Student: The target is a DUF1905 domain-containing protein from Herpetosiphon: MIIEITGPIWFWKGPAPWYFVTVPAEESSTIKAIAGLVTYGWGVIPAQVQIGKTRWSTSLIPKDGLYLVPIKKTIRLAEQLNEGDEVTLQLEIGE

The starting nanobody, numbered sequentially, is: QVQLVESGGGLVQPGRSLRLSCAASGYDSDYMLQAWYRQAPGKQRELVASINILGGIKYADSVKGRFTISRDNGKNTVYLQMNSLKPEDTAVYYCNVDLEGYWGQGTQVTVSS

Predicted starting complex, target first:
């Protein structure tokens, strides 16, 4: 399944600080509908993510009825991304 | 590069406790999920406990209430406190980061009279 989302990068302070993009409600519902088929169990969803030319593997993290896409430091440096930047992501779930 | 070293296993009597440690070099808040798996002889590996980057924790039903996963943010170390151990907890325990099923040789836990 391939989903495209757009949204701002935001910072979560902790206790383990990290940067995320929130998957919007409609797309989060789509992901949740197949979560039982693709999850490692316990709500975490494996995904391939692409921003620009950079592609990497990560896990979608459930929070407050939505999913979060973590944006690693190496990706943020490679694509010159900062907090508040609007980004478009392609999410590939289930292969 | 990331290296994982499990430690803390051993032979203990039923009802006793053990604390497993997983030290990661080069690991820090870069990982979305940190987990303990176990594999008993002749059985498939099973997920025992996990903690995600947001602090969300989940346990297998068979260990809930007896095992506690925790994390030391400053030392890149994940712990599994195993209380009230039972013979059925006998297994090789593996730690894992970012959804990989196996990251080292594991540490043997044996619970026997």
């Amino acid at each position: 399944m391939i989903i495209e989302i757009t949204g701002p990068i935001w910072f979560w302070k902790g206790p383990a600080p990290w940067y995320f993009v929130t998957v919007p409600a409609e797309e989060s519902s789509t992901i949740k509908a197949i979560a039982g088929l693709v999850t490692y169990g316990w709500g975490v969803i494996p995904a391939q993510v692409q921003i620009g030319k950079t592609r990497w593997s990560t896990s979608l993290i459930p929070k407050d009825g939505l999913y979060l896409v973590p944006i690693k430091k190496t990706i943020r440096l490679a694509e010159q991304l900062n907090e508040g930047d609007e980004v478009t992501l392609q999410l590939e779930i289930g292969e | 590069q990331v290296q994982l070293v499990e430690s803390g296993g051993g032979l203990v009597q039923p009802g006793r406790s053990l604390r497993l440690s997983c030290a990661a070099s080069g690991y820090d808040s870069d990982y979305m999920l940190q987990a303990w798996y176990r594999q008993a002889p002749g059985k498939q590996r099973e997920l025992v406990a996990s903690i995600n980057i947001l602090g969300g924790i989940k346990y297998a039903d068979s260990v809930k209430g007896r095992f506690t996963i925790s994390r030391d943010n400053g030392k890149n170390t994940v712990y599994l406190q195993m209380n009230s151990l039972k013979p059925e907890d006998t297994a090789v325990y593996y730690c894992n980061v970012d959804l990989e099923g196996y990251w080292g040789q594991g540490t043997q836990v044996t619970v026997s009279s």

Tutor: All structures and outcomes here come from computation, not from experiment.

Student: Is binding preserved, improved or reduced following the binder swaps D30L/M32E/S50I?

Tutor: Preserved, by prediction, so the start remains the current lead. The variant sets L30 against target A16 and W18, E32 against target W18, P70 and K72, and I50 against target W42. The start has no reliable placement for comparison, and these contacts bring no clear advantage.

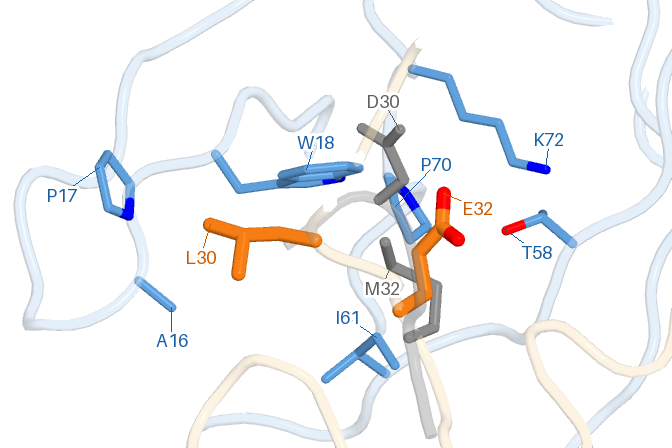
M32E and D30L near target W18, P70 and K72, with old side chains gray, new ones orange and target residues blue. These views use one predicted model apiece and draw its polar contacts as dashes; some don't hold up in repeat predictions, and the text doesn't count them.

Student: Claim: the D30L/I53Y/K58V variant and the current lead bind about equally. True or false?

Tutor: False; the variant is predicted to bind worse. It removes two charges and adds an aromatic ring to CDR2, but neither design docks convincingly, so contacts cannot explain the drop.

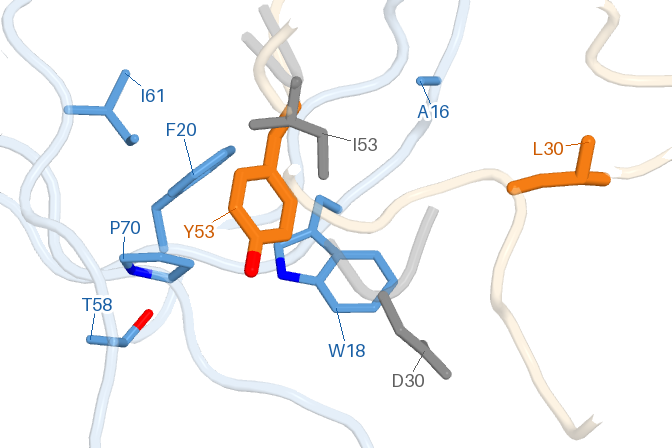
I53Y and D30L near target A16, W18 and F20.

Student: Does S29L/D30R/Y59F leave binding intact?

Tutor: No, it impairs predicted binding. CDR1 gains a leucine and a charge reversal, while binder position 59 loses its hydroxyl. With the placement unresolved, the cause is unclear.

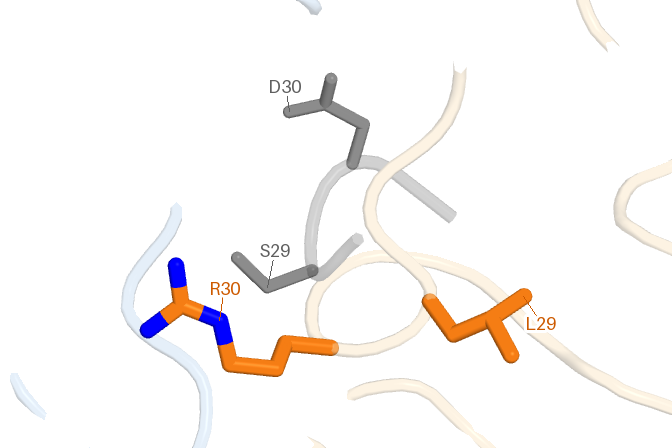
D30R and S29L, with the old binder laid onto the new pose and no target residue close enough to draw.

Student: Would you expect L33V/S50G/L54Y to destabilise the complex?

Tutor: Yes, it is likely destabilised. Two binder side chains shrink and a leucine becomes a bulkier tyrosine, but there is no dependable structure to show which matters.

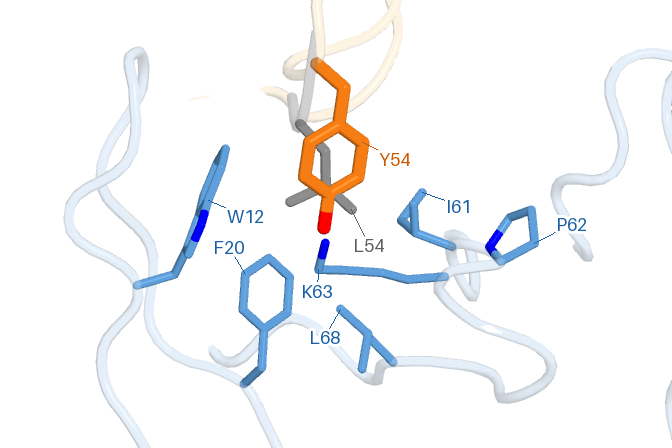
L54Y near target W12, F20, I61 and L68.

Student: Is binding preserved, improved or reduced following D30N/L54F/Y59H?

Tutor: Preserved, in the prediction. Neutralising the aspartate and placing different rings in CDR2 still yields no settled binding mode. The start remains the current lead.

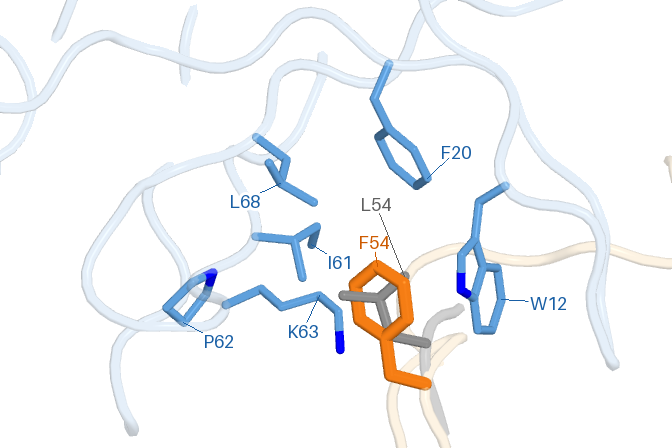
L54F near target W12, F20, I61 and L68.

Student: Claim: M32P/L33Y/I53V binds about as well as the current lead. True or false?

Tutor: False; it is predicted to bind better and becomes the current lead. A defined interface now appears. In CDR1, P32 rests on target W18 and P70, and Y33 on target V44. In CDR2, V53 meets target A16 and W18, and its backbone hydrogen-bonds to target W12. Proline restricts a loop and fits well against aromatic rings, which may help, though this trial cannot separate the swaps.

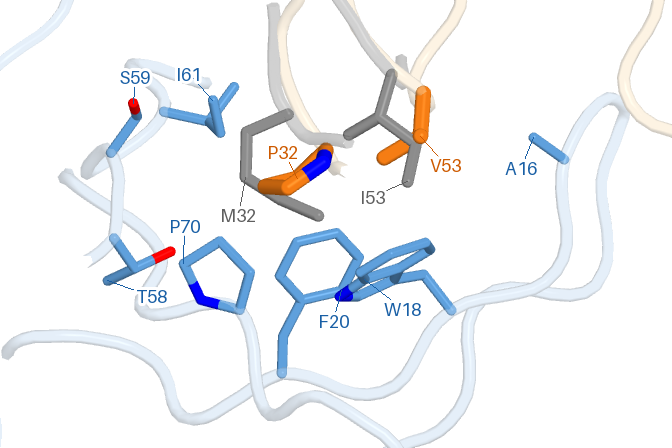
M32P and I53V near target A16, W18 and P70.

Student: Does D28W/D30Q/Y59W leave binding intact?

Tutor: No, modelled binding is impaired. Binder D28 forms a salt bridge with target K72 and hydrogen bonds with target K72 and T74, whereas tryptophan finds no lasting partner. Binder Q30 only grazes target W18, where D30 packs, and either ring at binder position 59 just brushes target W42. Losing the aspartate's polar network is a plausible cause.

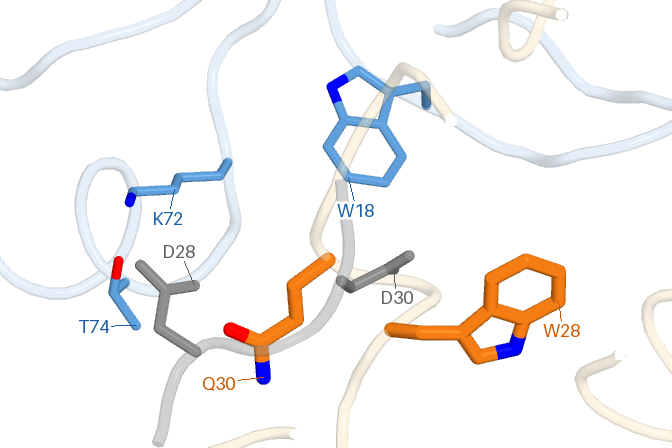
D30Q and D28W near target W18, K72 and T74.

Student: Would you expect P32D/V53I/L99G to destabilise the complex?

Tutor: Yes, likely by a large margin. The binder no longer has a reliable placement. Aspartate puts a charge where proline meets target W18 and P70, isoleucine adds bulk beside target A16 and W18, and glycine removes the CDR3 side chain lying on target Y40. Any of these could disturb the nonpolar fit.

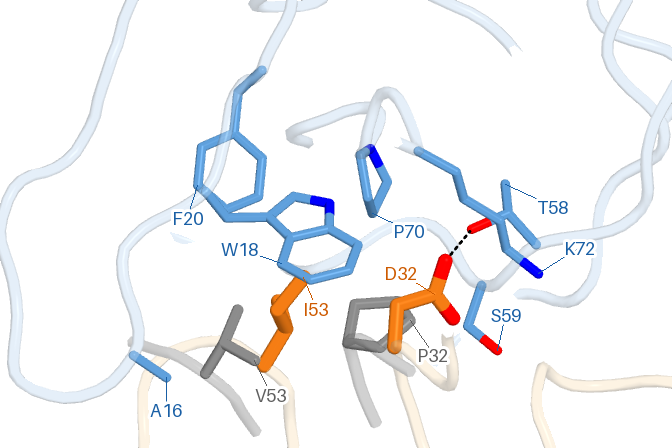
V53I and P32D near target A16, W18 and P70.

Student: Is binding preserved, improved or reduced following N52T/G56T/I57T?

Tutor: Improved, by prediction, and these swaps carry forward. Binder T52 touches target I61 as asparagine does, while binder positions 56 and 57 make no persistent contact before or after. Nearby, V53 gains target F20 and loses its hydrogen bond to target W12, and L54 gains target L68. The branched threonines may reshape CDR2 and so help indirectly.

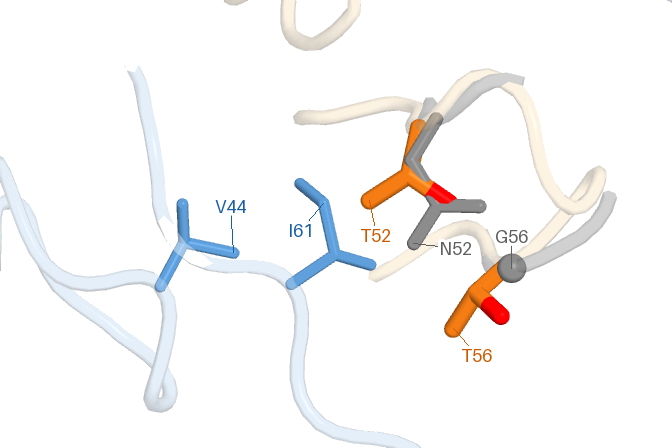
N52T and G56T near target V44 and I61.

Student: Claim: D28N/Y31F/P32D and the current lead bind about equally. True or false?

Tutor: False; predicted binding is far worse. Binder N28 keeps a hydrogen bond to target T74 but loses the aspartate's hold on target K72. Binder position 31 stays peripheral. D32 still meets target W18 and P70 and adds hydrogen bonds to target T58 and S59. These may not repay the cost of removing water from a charge and giving up proline's rigidity.

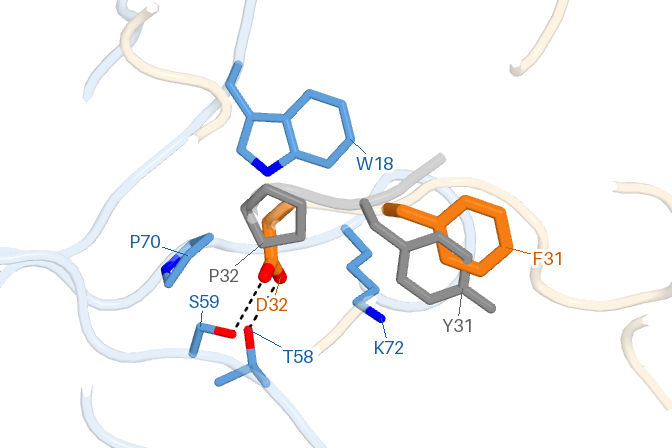
P32D and Y31F near target W18, T58, S59 and P70.

Student: Does Y33H/S50I/L54A leave binding intact?

Tutor: No, it greatly impairs computed binding. Binder L54 nestles among target W12, F20, I61, K63 and L68, a mostly hydrophobic patch that alanine scarcely reaches. H33 hydrogen-bonds to target S59 but lacks tyrosine's contact with target Y40, and binder D98 loses its hydrogen bonds. I50 adds target V44 to its contact with target W42, apparently too little to compensate.

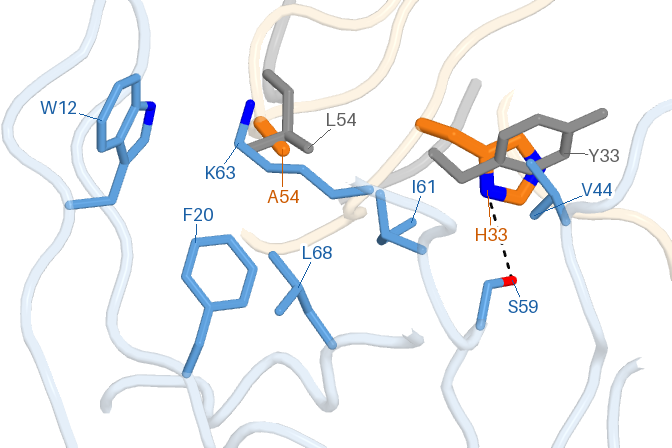
L54A and Y33H near target W12, F20, V44 and S59.

Student: Would you expect P32L/L54F/Y59K to destabilise the complex?

Tutor: Yes, it is likely much less stable. Binder L32 adds target F20 and I61 to proline's partners, F54 keeps leucine's, and position 59 stays marginal. Elsewhere, however, binder D28 loses its salt bridge to target K72, and binder Y27 leaves target T74. The larger side chains may displace CDR1.

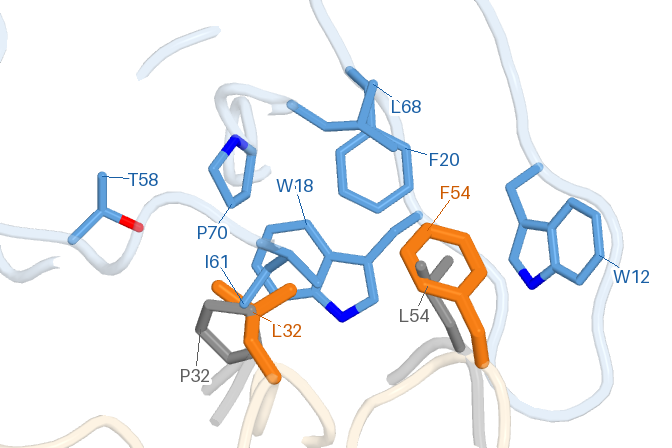
L54F and P32L near target W12, W18, F20 and I61.

Student: Is binding preserved, improved or reduced following D30E/P32G/Y33H?

Tutor: Reduced, in the prediction. Binder E30 keeps target W18 and reaches the backbone of target K73. But G32 only skims target W18 and P70, and H33 loses tyrosine's contact with target S59. Glycine offers neither proline's surface nor its stiffness, which may outweigh the new hydrogen bond.

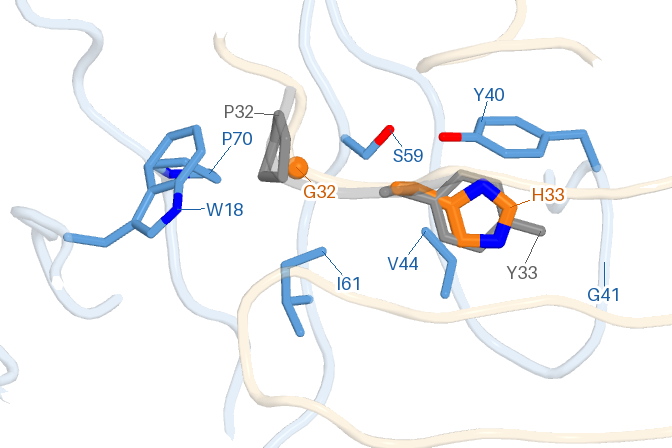
Y33H and P32G near target W18, Y40, V44 and P70.

Student: Claim: P32Y/Y33L/V53I matches the current lead in binding. True or false?

Tutor: False; it is expected to bind worse. Binder Y32 spreads onto target T58, S59 and I61, and I53 keeps valine's partners. Yet L33 hardly reaches target V44, and binder D28 loses its salt bridge to target K72 and hydrogen bond to target T74. Again, a local gain seems to come at the loop's expense.

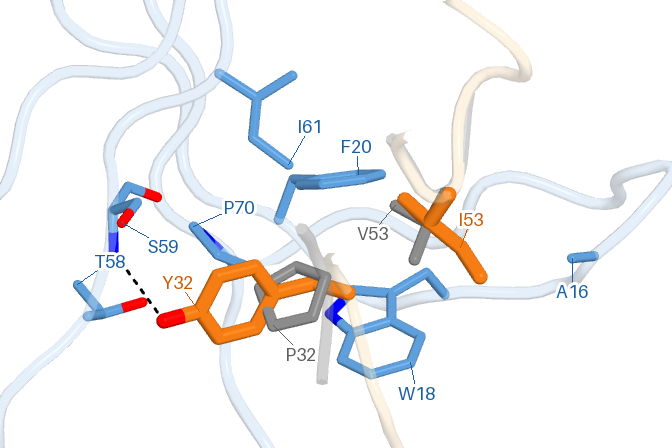
P32Y and V53I near target W18, S59, I61 and P70.

Student: Does P32L/V53Y/D98W leave binding intact?

Tutor: No, predicted binding falls sharply, and no credible docking remains. In the current lead, binder P32 and V53 both lie against target W18, while D98 hydrogen-bonds to target Y40 and S59. All three replacements are larger, so crowding is a reasonable guess.

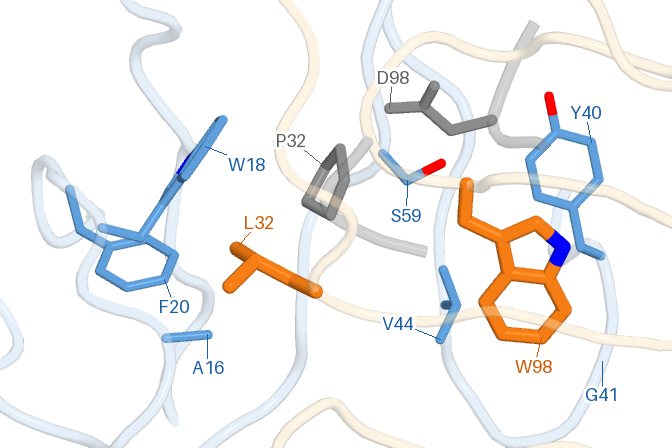
D98W and P32L near target W18, Y40 and S59.

Student: Would you expect S29A/Q34M/E100S to destabilise the complex?

Tutor: No, it is likely stabilised, and this variant becomes the current lead. None of the old side chains holds the target steadily, and of the new ones only S100 brushes it, at target Y40. Elsewhere, hydrogen bonds form from binder D30's backbone to target K72, and from binder Y33 and K58 to the backbones of target G41 and W42, respectively. Binder Y33 and D98 lose contacts with target Y40. The benefit may come from subtle repositioning of the loops.

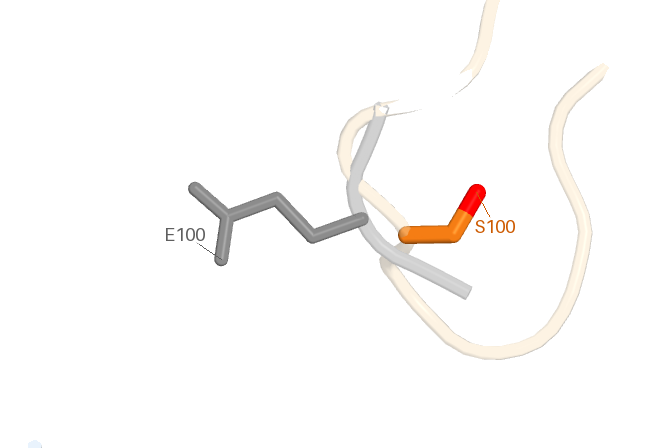
E100S, with no target residue close enough to draw.

Student: Is binding preserved, improved or reduced following D30I/Y33I/V53W?

Tutor: Greatly reduced, by prediction, with no trustworthy placement left. Binder I30 replaces an aspartate lying by target W18 and K72, and I33 cannot supply tyrosine's hydrogen bond to target G41. Tryptophan may also be too large for valine's place against target A16, W18 and F20.

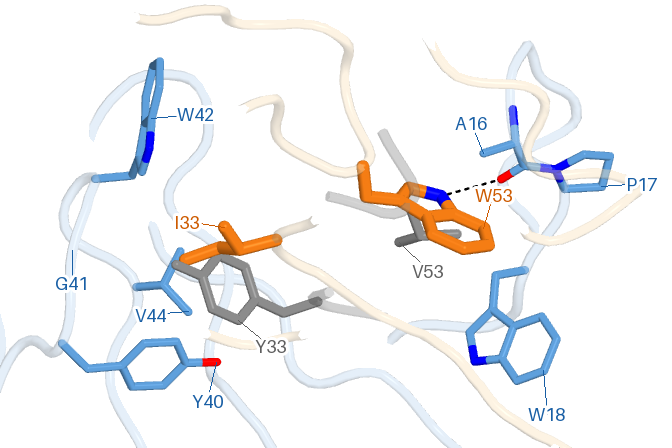
V53W and Y33I near target A16, W18, G41 and V44.

Student: Which design is best overall?

Tutor: The one combining M32P/L33Y/I53V, N52T/G56T/I57T and S29A/Q34M/E100S. It is predicted to bind far better than the start, with moderate confidence in its interface: QVQLVESGGGLVQPGRSLRLSCAASGYDADYPYMAWYRQAPGKQRELVASITVLGTTKYADSVKGRFTISRDNGKNTVYLQMNSLKPEDTAVYYCNVDLSGYWGQGTQVTVSS

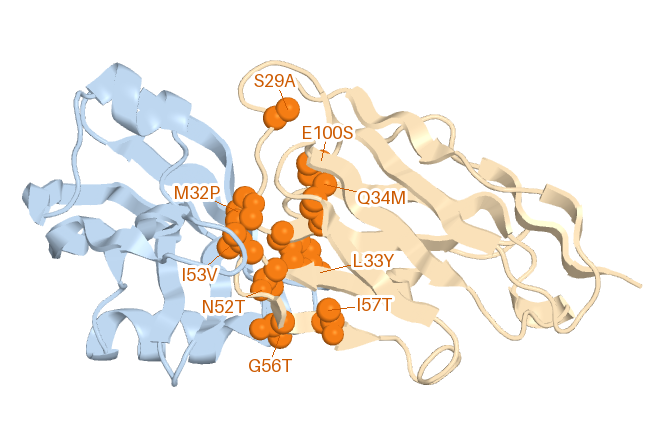
The whole final complex, with the target pale blue, the binder pale orange and side chains that differ from the start as orange spheres.

Student: What does this target want from a binder?

Tutor: The predictions favor compact nonpolar side chains on its exposed strands: binder P32 against target W18, I61 and P70, V53 against target A16, W18 and F20, and L54 in the patch around target W12, F20 and L68. The target's loop from Y40 to V44 is covered by binder Y33, L99, S50 and K58, with help from framework residues Y37, L47 and A60.

They also favor well-placed polar groups: binder D28 pairing with target K72 and T74, D98 bonding to target S59, and Y33's hydroxyl reaching the backbone of target G41. The CDR2 threonines and the binder's A29, M34 and S100 help as sets, despite little direct contact.

Because the swaps come in groups, individual blame is uncertain. Still, the predictions disfavor designs that replace binder P32 or Y33, remove D28's charge, enlarge V53, or cut back L54 or L99, even when new contacts appear in exchange.